# Side chains at a nanobody interface with a plasmid stabilization protein

The target was a plasmid stabilization protein from Sulfuricurvum.

Target sequence: MPHNIVYLEHAYTDLEIILDHIAEDSPSRAVEYLEFLKNGISKLSDFPHLGVMCKRKHIRRECRVLIIENYLVFYKIDEIVPTVIIGRVLHRSINYKTKKLF

Starting nanobody, numbered sequentially along the chain: EVQLVESGGGVVQPGGSLRLSCAASGFTIGGYMMYWYRQAAGIERELIASILTSGIISYVDSVKGRFTISRDNSENTMYLQMNSLRAEDTGLYYCAALLVDLAAFRPPAMYWGQGTLVTVSS

In silico complex, binder last:
């Protein structure tokens, strides 16, 4: 059974900030990149364990990280109500170990 | 049907002010990323201001302190207050919306208005 994908408010804001920077250079690229990110994240519906566990990235939290180009998608899985919960979408250069992820 | 209609352009002297409006129909502006772009003759379209769904606002350096983006959800209208206008602000001003519907079946899209002309001349 595929998992539903839910974006928390902070993840949605993260995505908007990324797209806003791209739209400065090219509005058509912003649309294309949003579709690219959406398609990559949508794979978690069928393959919720695709991302690596957060502890393998030395993050002491119960979560997973999906890597899409230079972006880290932090998420966790609810197996009871099959749902993937997207907490953050951050550029890999950001010090995410100090940030609230969920 | 999604539509964006700009208004408020005109001819103004340097140092003057104009207020542009972007009236939206077919969607609620508070749920979308909203933008102002401008295009001078012979130049590529330039993003000048944005307002995200969260209310985060950004400006290009050349308009910071002079232009103010805002929205009125009750009127479903975005505004651009332009003060201390300069000759280099002359151009066609467009509003745009990026529909970010992460749960929707349809692909994401950018919607554009037709533009409103701003002429700053002495």
């Amino acid at each position: 059974m595929p998992h539903n994908i839910v974006y928390l408010e902070h993840a949605y804001t993260d995505l908007e900030i990324i797209l806003d920077h791209i739209a400065e250079d090219s509005p058509s690229r912003a649309v294309e990149y949003l579709e690219f990110l959406k398609n990559g994240i949508s794979k978690l519906s069928d393959f919720p364990h695709l991302g690596v566990m957060c502890k393998r990235k030395h993050i002491r939290r119960e979560c997973r990280v999906l890597i899409i180009e230079n972006y880290l998608v932090f998420y966790k899985i609810d197996e009871i109500v099959p749902t993937v919960i997207i907490g953050r979408v951050l550029h890999r250069s950001i010090n995410y170990k100090t940030k609230k992820l969920f | 049907e999604v539509q964006l209609v700009e208004s408020g352009g005109g001819v103004v002297q340097p140092g003057g002010s104009l207020r542009l409006s972007c009236a939206a129909s077919g969607f609620t502006i508070g749920g979308y990323m909203m933008y102002w772009y401008r295009q001078a003759a012979g130049i590529e379209r330039e993003l000048i201001a944005s307002i995200l769904t969260s209310g985060i606002i950004s400006y290009v350096d050349s308009v910071k302190g002079r232009f103010t983006i805002s929205r009125d959800n009750s009127e479903n209208t975005m505004y651009l207050q332009m003060n201390s206008l300069r000759a280099e602000d002359t151009g066609l001003y467009y509003c745009a919306a990026l529909l970010v519907d992460l749960a929707a079946f349809r692909p994401p899209a950018m919607y554009w208005g037709q533009g409103t002309l701003v002429t700053v001349s002495s």

All structures and effects on binding described here were computed predictions, not measurements.

## CDR2 and the base of CDR3

The first variant carried p.Ser58Arg in the binder's CDR2, where the serine only grazed target Asp20. Computed binding went up, and this variant became the current lead. Arg58 lay against target Asp20 and formed salt bridges with it and with Glu24. In the binder's CDR3, Leu102 gained contact with target Leu34, while Asp101 lost a backbone hydrogen bond to target Lys38. Asp20 and Glu24 sat about a turn apart on a target helix, so a long, positive side chain able to span them probably explained the gain.

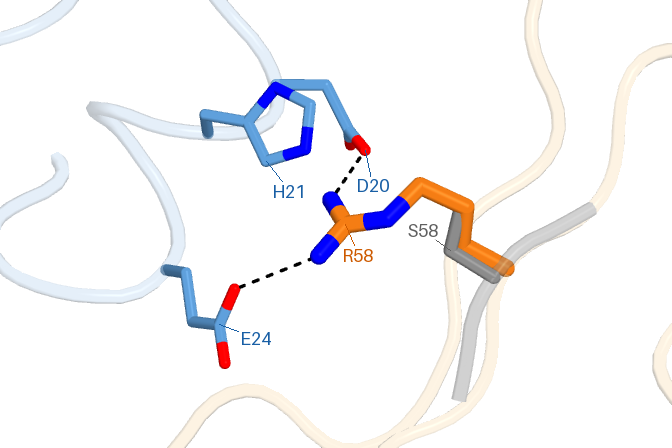
The p.Ser58Arg edit is shown with the old side chain in gray, the new one in orange, and target Asp20, His21 and Glu24 in blue. The close-ups each come from a single predicted structure, whose polar contacts are dashed; some don't hold up in repeat predictions, and the text doesn't count them.

In CDR3, p.Ala109Gly removed a methyl group from a residue in marginal contact with target Val31. The variant ranked lower than the current lead. Glycine kept that faint contact, while binder Asp101 regained its bond to target Lys38 and binder Leu102 left target Leu34. These shifts offered no clear explanation, though glycine's flexibility may have made the loop harder to hold in shape.

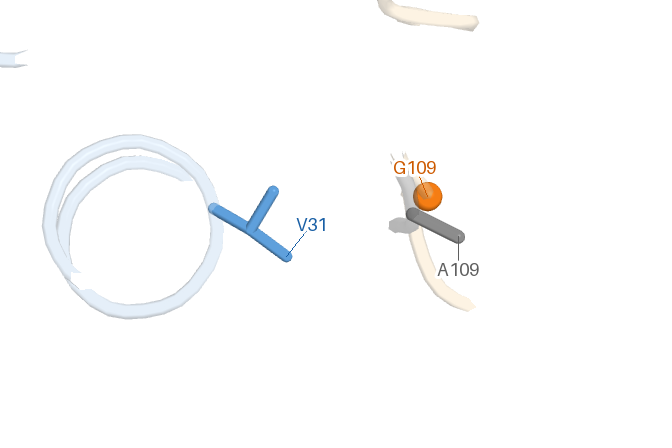
The site of p.Ala109Gly is drawn beside target Val31.

Binder Thr53, in CDR2, rested against target Glu16 and hydrogen-bonded to it through both backbone and side chain. The edit p.Thr53Val, which exchanged its hydroxyl for a methyl, left computed binding about level and was not kept. Valine preserved the packing and the backbone bond. Binder Ser54 now hydrogen-bonded to target Glu16, and binder Ile56 met target Ile17, which may have compensated for the missing hydroxyl.

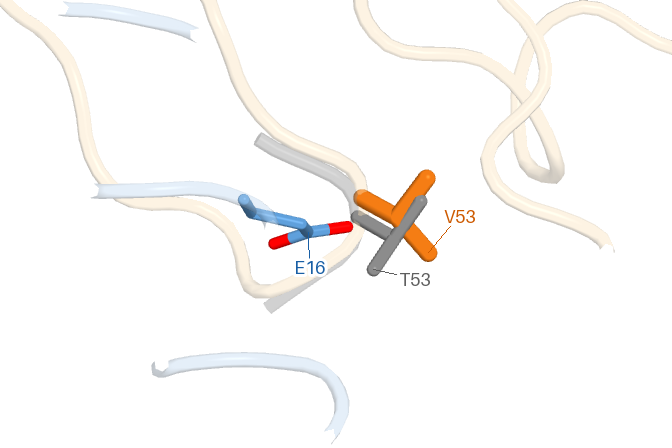
The p.Thr53Val edit appears with target Glu16.

## CDR3 and CDR1 along the target's helices

The edit p.Ala104Asp placed an acid in CDR3, where alanine had made a backbone hydrogen bond to target Lys38. The variant was comparable by the score, so the current lead stood. The backbone bond persisted and binder Asp101 added its own to the same lysine, while binder Leu102 lost target Leu34. Asp104 formed no salt bridge, suggesting that a nearby opposite charge did not guarantee a useful pairing.

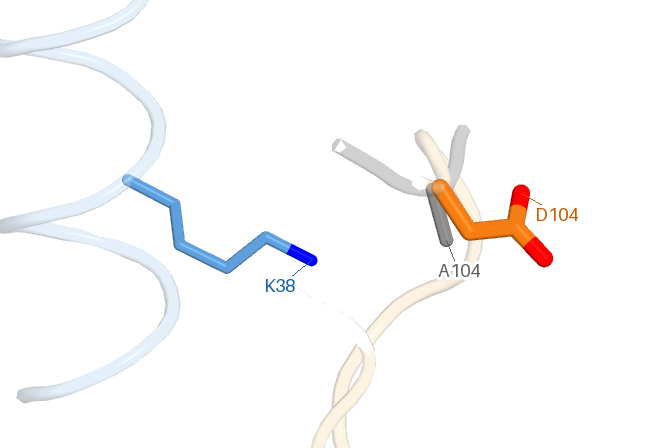
Target Lys38 is shown alongside p.Ala104Asp.

Next, p.Leu98Val shortened a CDR3 side chain that leaned on target Leu19. It ranked about the same as the current lead and was set aside. Valine still reached Leu19, so either aliphatic residue apparently sufficed. Binder Asp101 again gained its bond as Leu102 lost target Leu34, an exchange that had now accompanied both a predicted loss and neutral results.

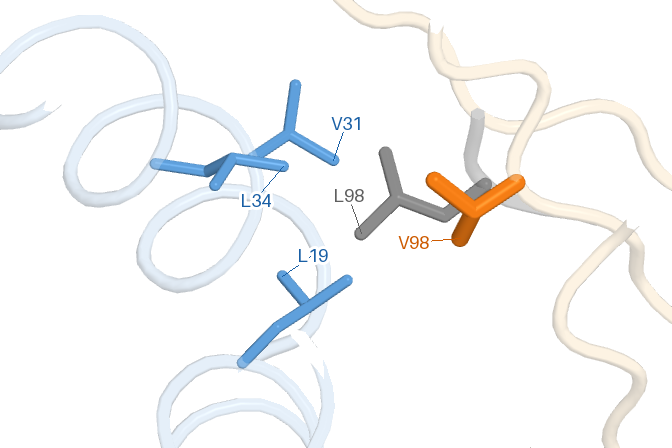
The p.Leu98Val edit is drawn with target Leu19, Val31 and Leu34.

In CDR1, p.Met33Ile put a branched side chain in place of a methionine that lay across target Glu16, Leu19 and Asp20. Computed binding was essentially unchanged, and methionine stayed. Isoleucine touched only Glu16, but binder Thr53 picked up target Tyr12, and the same exchange at binder Asp101 and Leu102 recurred. A nonpolar residue of similar volume seemed adequate even without methionine's reach.

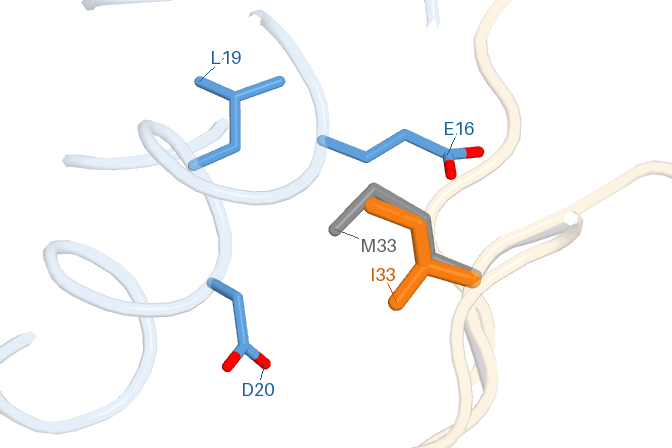
Target Glu16, Leu19 and Asp20 are shown around p.Met33Ile.

Binder Pro108 in CDR3 sat against target Leu34 and Glu35, and p.Pro108Met replaced its ring with a flexible chain. The edit was computed to be neutral and was not carried forward. Met108 found no lasting partner on the target, and binder Leu102 also lost contact with Leu34. The proline's contacts therefore appeared to contribute little.

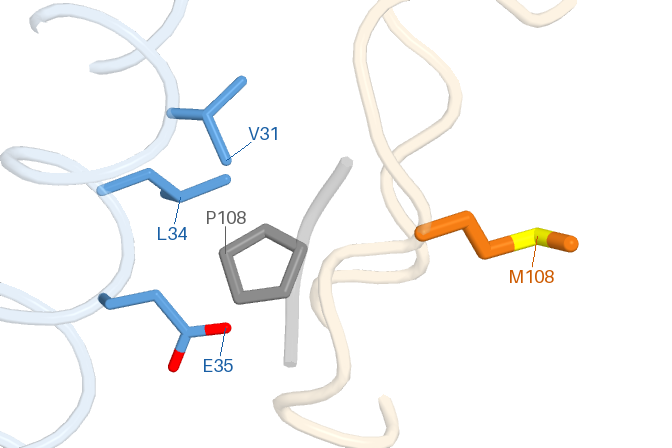
The p.Pro108Met edit appears with target Val31, Leu34 and Glu35.

## Around target Glu16, Asp20 and Lys38

The edit p.Leu52Lys introduced a positive charge in CDR2, where leucine had nestled against target Glu16 and Asp20. The result was a large predicted loss, and leucine was retained. The variant could not be placed on the target with confidence, so there were no new contacts to interpret. Acidic side chains also offer carbon atoms for packing, and leucine may have covered these in a space too enclosed for a charged amine, which is costly to remove from water.

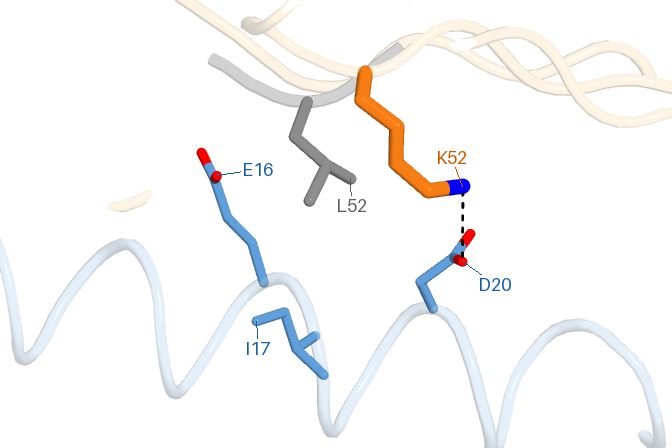
The site of p.Leu52Lys is shown with target Glu16, Ile17 and Asp20.

In the current lead, CDR3 residue Leu102 touched target Tyr7, Leu15, Leu34 and Lys38. The variant with p.Leu102Asn ranked about equally and was not adopted. Asparagine gave up the tyrosine and leucine contacts but stayed against Lys38 and hydrogen-bonded to it. The polar interaction may have offset the lost packing, or that packing may have mattered little.

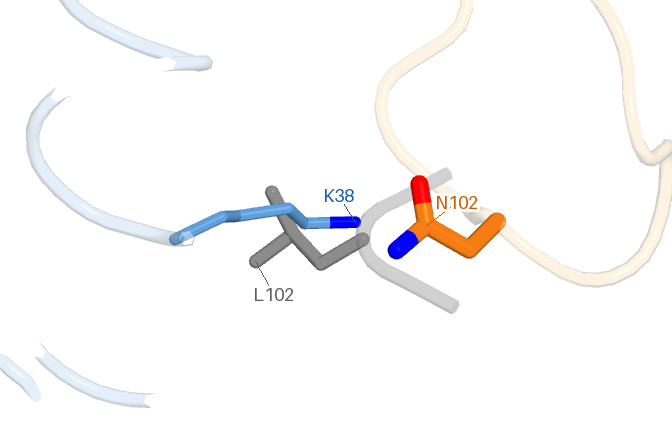
The p.Leu102Asn edit is drawn near target Lys38, with the old binder laid onto the new pose.

Back in CDR1, p.Met33Lys substituted a charged chain for the methionine contacting target Glu16, Leu19 and Asp20. Computed binding went down sharply, and the edit was dropped. No reliable arrangement of the complex emerged. Since isoleucine had been tolerated, a plausible cause was partial burial of a charge next to target Leu19, without adequate pairing to the nearby acids.

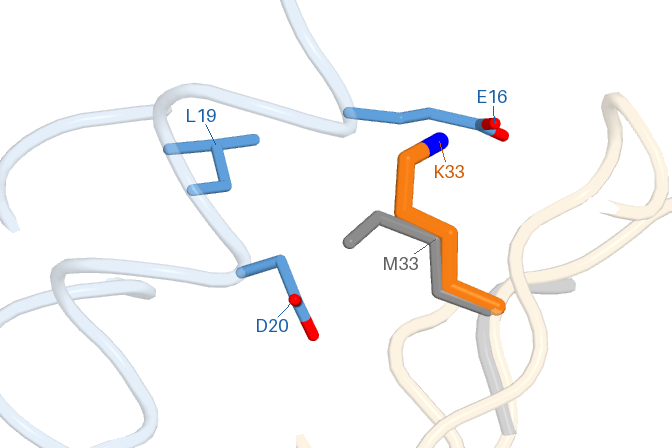
The p.Met33Lys variant is laid onto the earlier design's pose, with target Glu16, Leu19 and Asp20.

With p.Ala104Gln, a long, neutral amide replaced the CDR3 alanine whose backbone bonded to target Lys38. There was no appreciable predicted gain or loss, and the current lead remained. The backbone bond and the surrounding contacts were unchanged, suggesting that the extra atoms found room but no partner.

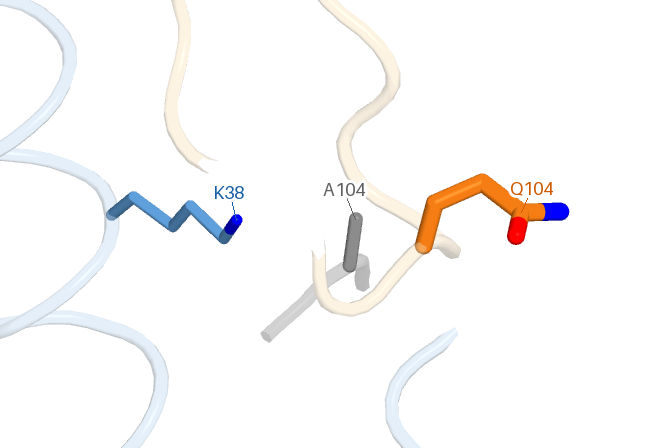
The p.Ala104Gln edit is shown beside target Lys38.

The edit p.Met33Tyr brought an aromatic ring to the CDR1 position facing target Glu16, Leu19 and Asp20. This variant was far inferior by the score and was discarded. Its placement on the target was too uncertain to reveal contacts, but the rigid ring may have been too bulky. Taken together, the variants at position 33 suggested a space suited to a medium-sized nonpolar side chain.

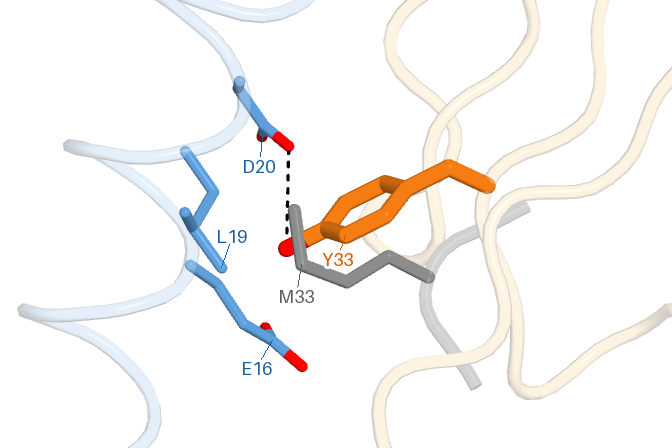
Target Glu16, Leu19 and Asp20 are drawn with p.Met33Tyr.

Then p.Ala104Ser added a hydroxyl to the CDR3 alanine, which met target Lys38 through a backbone hydrogen bond. The variant ranked higher and became the current lead, carrying p.Ser58Arg/p.Ala104Ser. Serine kept that bond, binder Asp101 gained a backbone bond to the same lysine, and binder Leu102 lost target Leu34. The contacts did not explain the gain, because p.Ala104Asp had produced the same pattern without benefit. A small polar residue may have suited the loop's shape better than alanine, aspartate or glutamine.

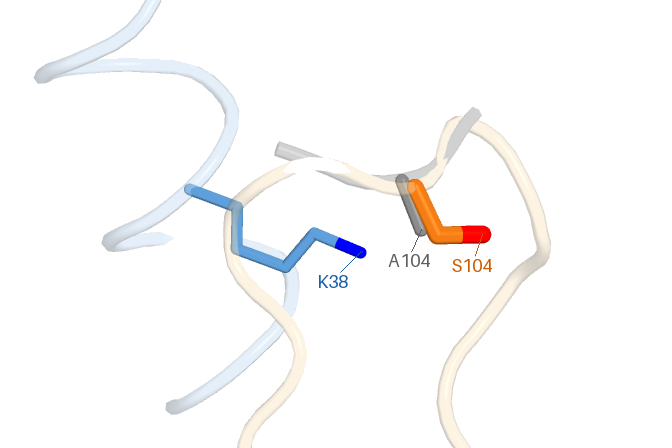
The p.Ala104Ser edit appears next to target Lys38.

## Target Tyr12 and the CDR3 loop

In CDR2, p.Thr53Tyr enlarged the threonine that both touched and hydrogen-bonded to target Glu16. The edit was computed to be strongly unfavorable against the current lead and was not kept. Tyrosine reached target Tyr12 and retained the packing and backbone bond with Glu16, but lacked threonine's side-chain bond. Binder Ser54 bonded to Glu16, as it had in the valine variant.

Farther away, binder Arg58 lost a hydrogen bond to the backbone of target Asp20, and binder Val100 and Leu102 parted from target Tyr12 and Lys38, respectively. Valine had shown threonine's hydroxyl to be dispensable, so the likelier problem was the ring's bulk disturbing the wider interface.

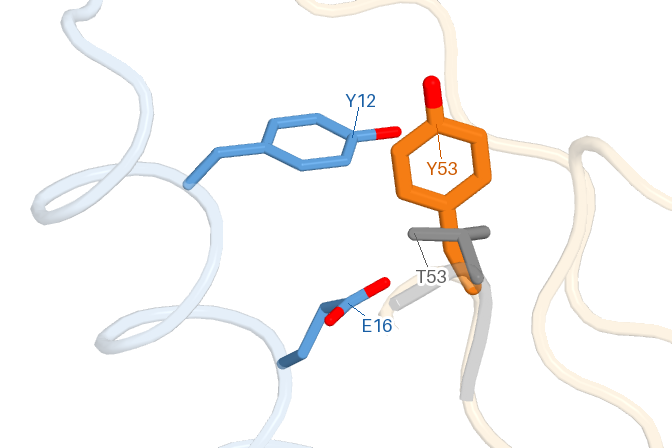
The p.Thr53Tyr edit is shown with target Tyr12 and Glu16.

The edit p.Val100Ile added a carbon to a CDR3 side chain resting on target Tyr12. Computed binding held roughly steady, and valine stayed. Isoleucine made a backbone hydrogen bond to Tyr12 and touched target Tyr12, Leu15, Glu16, Leu19 and Leu34. The site apparently had room for it, but the broader contact brought no predicted advantage.

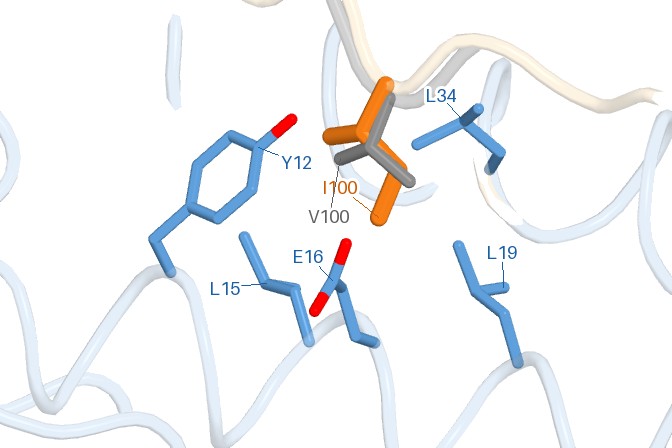
Target Tyr12, Leu15, Glu16, Leu19 and Leu34 are drawn around p.Val100Ile.

Binder Phe105 in CDR3 had no persistent contact with the target, and p.Phe105Asp replaced its ring with a short acid. The variant was superior by the score and became the current lead. Asp105 only brushed target Lys38, while binder Leu102 lost its packing against that lysine. These contacts did not account for the gain. Longer-range attraction to Lys38 or removal of an exposed hydrophobic ring may have contributed.

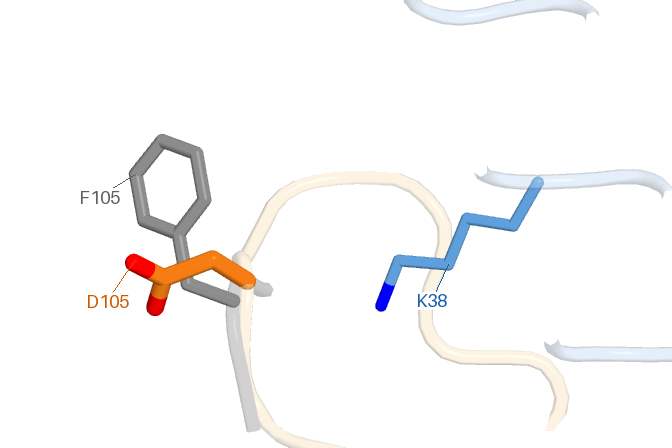
The p.Phe105Asp edit is drawn with target Lys38.

## The interface as a whole

The best design overall carried p.Ser58Arg/p.Ala104Ser/p.Phe105Asp. It ranked far higher than the starting nanobody, and its interface was predicted with moderate confidence.

Final sequence: EVQLVESGGGVVQPGGSLRLSCAASGFTIGGYMMYWYRQAAGIERELIASILTSGIIRYVDSVKGRFTISRDNSENTMYLQMNSLRAEDTGLYYCAALLVDLASDRPPAMYWGQGTLVTVSS

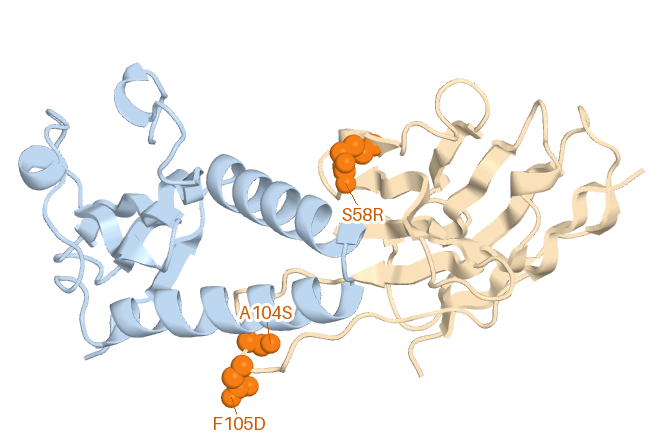
The final complex is shown with the target in pale blue, the binder in pale orange, and the side chains that differ from the start as orange spheres.

The predictions favored a binder that met the target's acidic helix with both close packing and a well-placed charge. Arginine at binder position 58 paired with target Asp20 and Glu24. Medium-sized nonpolar residues suited the packing sites, with leucine at binder position 52 and methionine or isoleucine at 33, while position 53 accepted a compact threonine or valine. Binder Tyr35, Tyr37, Leu47, Ser50, Met110 and Trp112 completed the modelled surface from target Asp20 to Pro27, although their importance was not tested.

In CDR3, the predictions favored serine at 104 and aspartate at 105, in a loop that held target Lys38 through backbone hydrogen bonds from Asp101, Ser104 and Arg106. Binder positions 98 and 100 accepted similar aliphatic residues, and 102 and 108 tolerated changes that shed contacts.

The predictions argued most strongly against lysine at binder positions 33 and 52, despite the neighboring target acids, and against tyrosine at 33 and 53. Glycine at 109 was also disfavored, though less severely.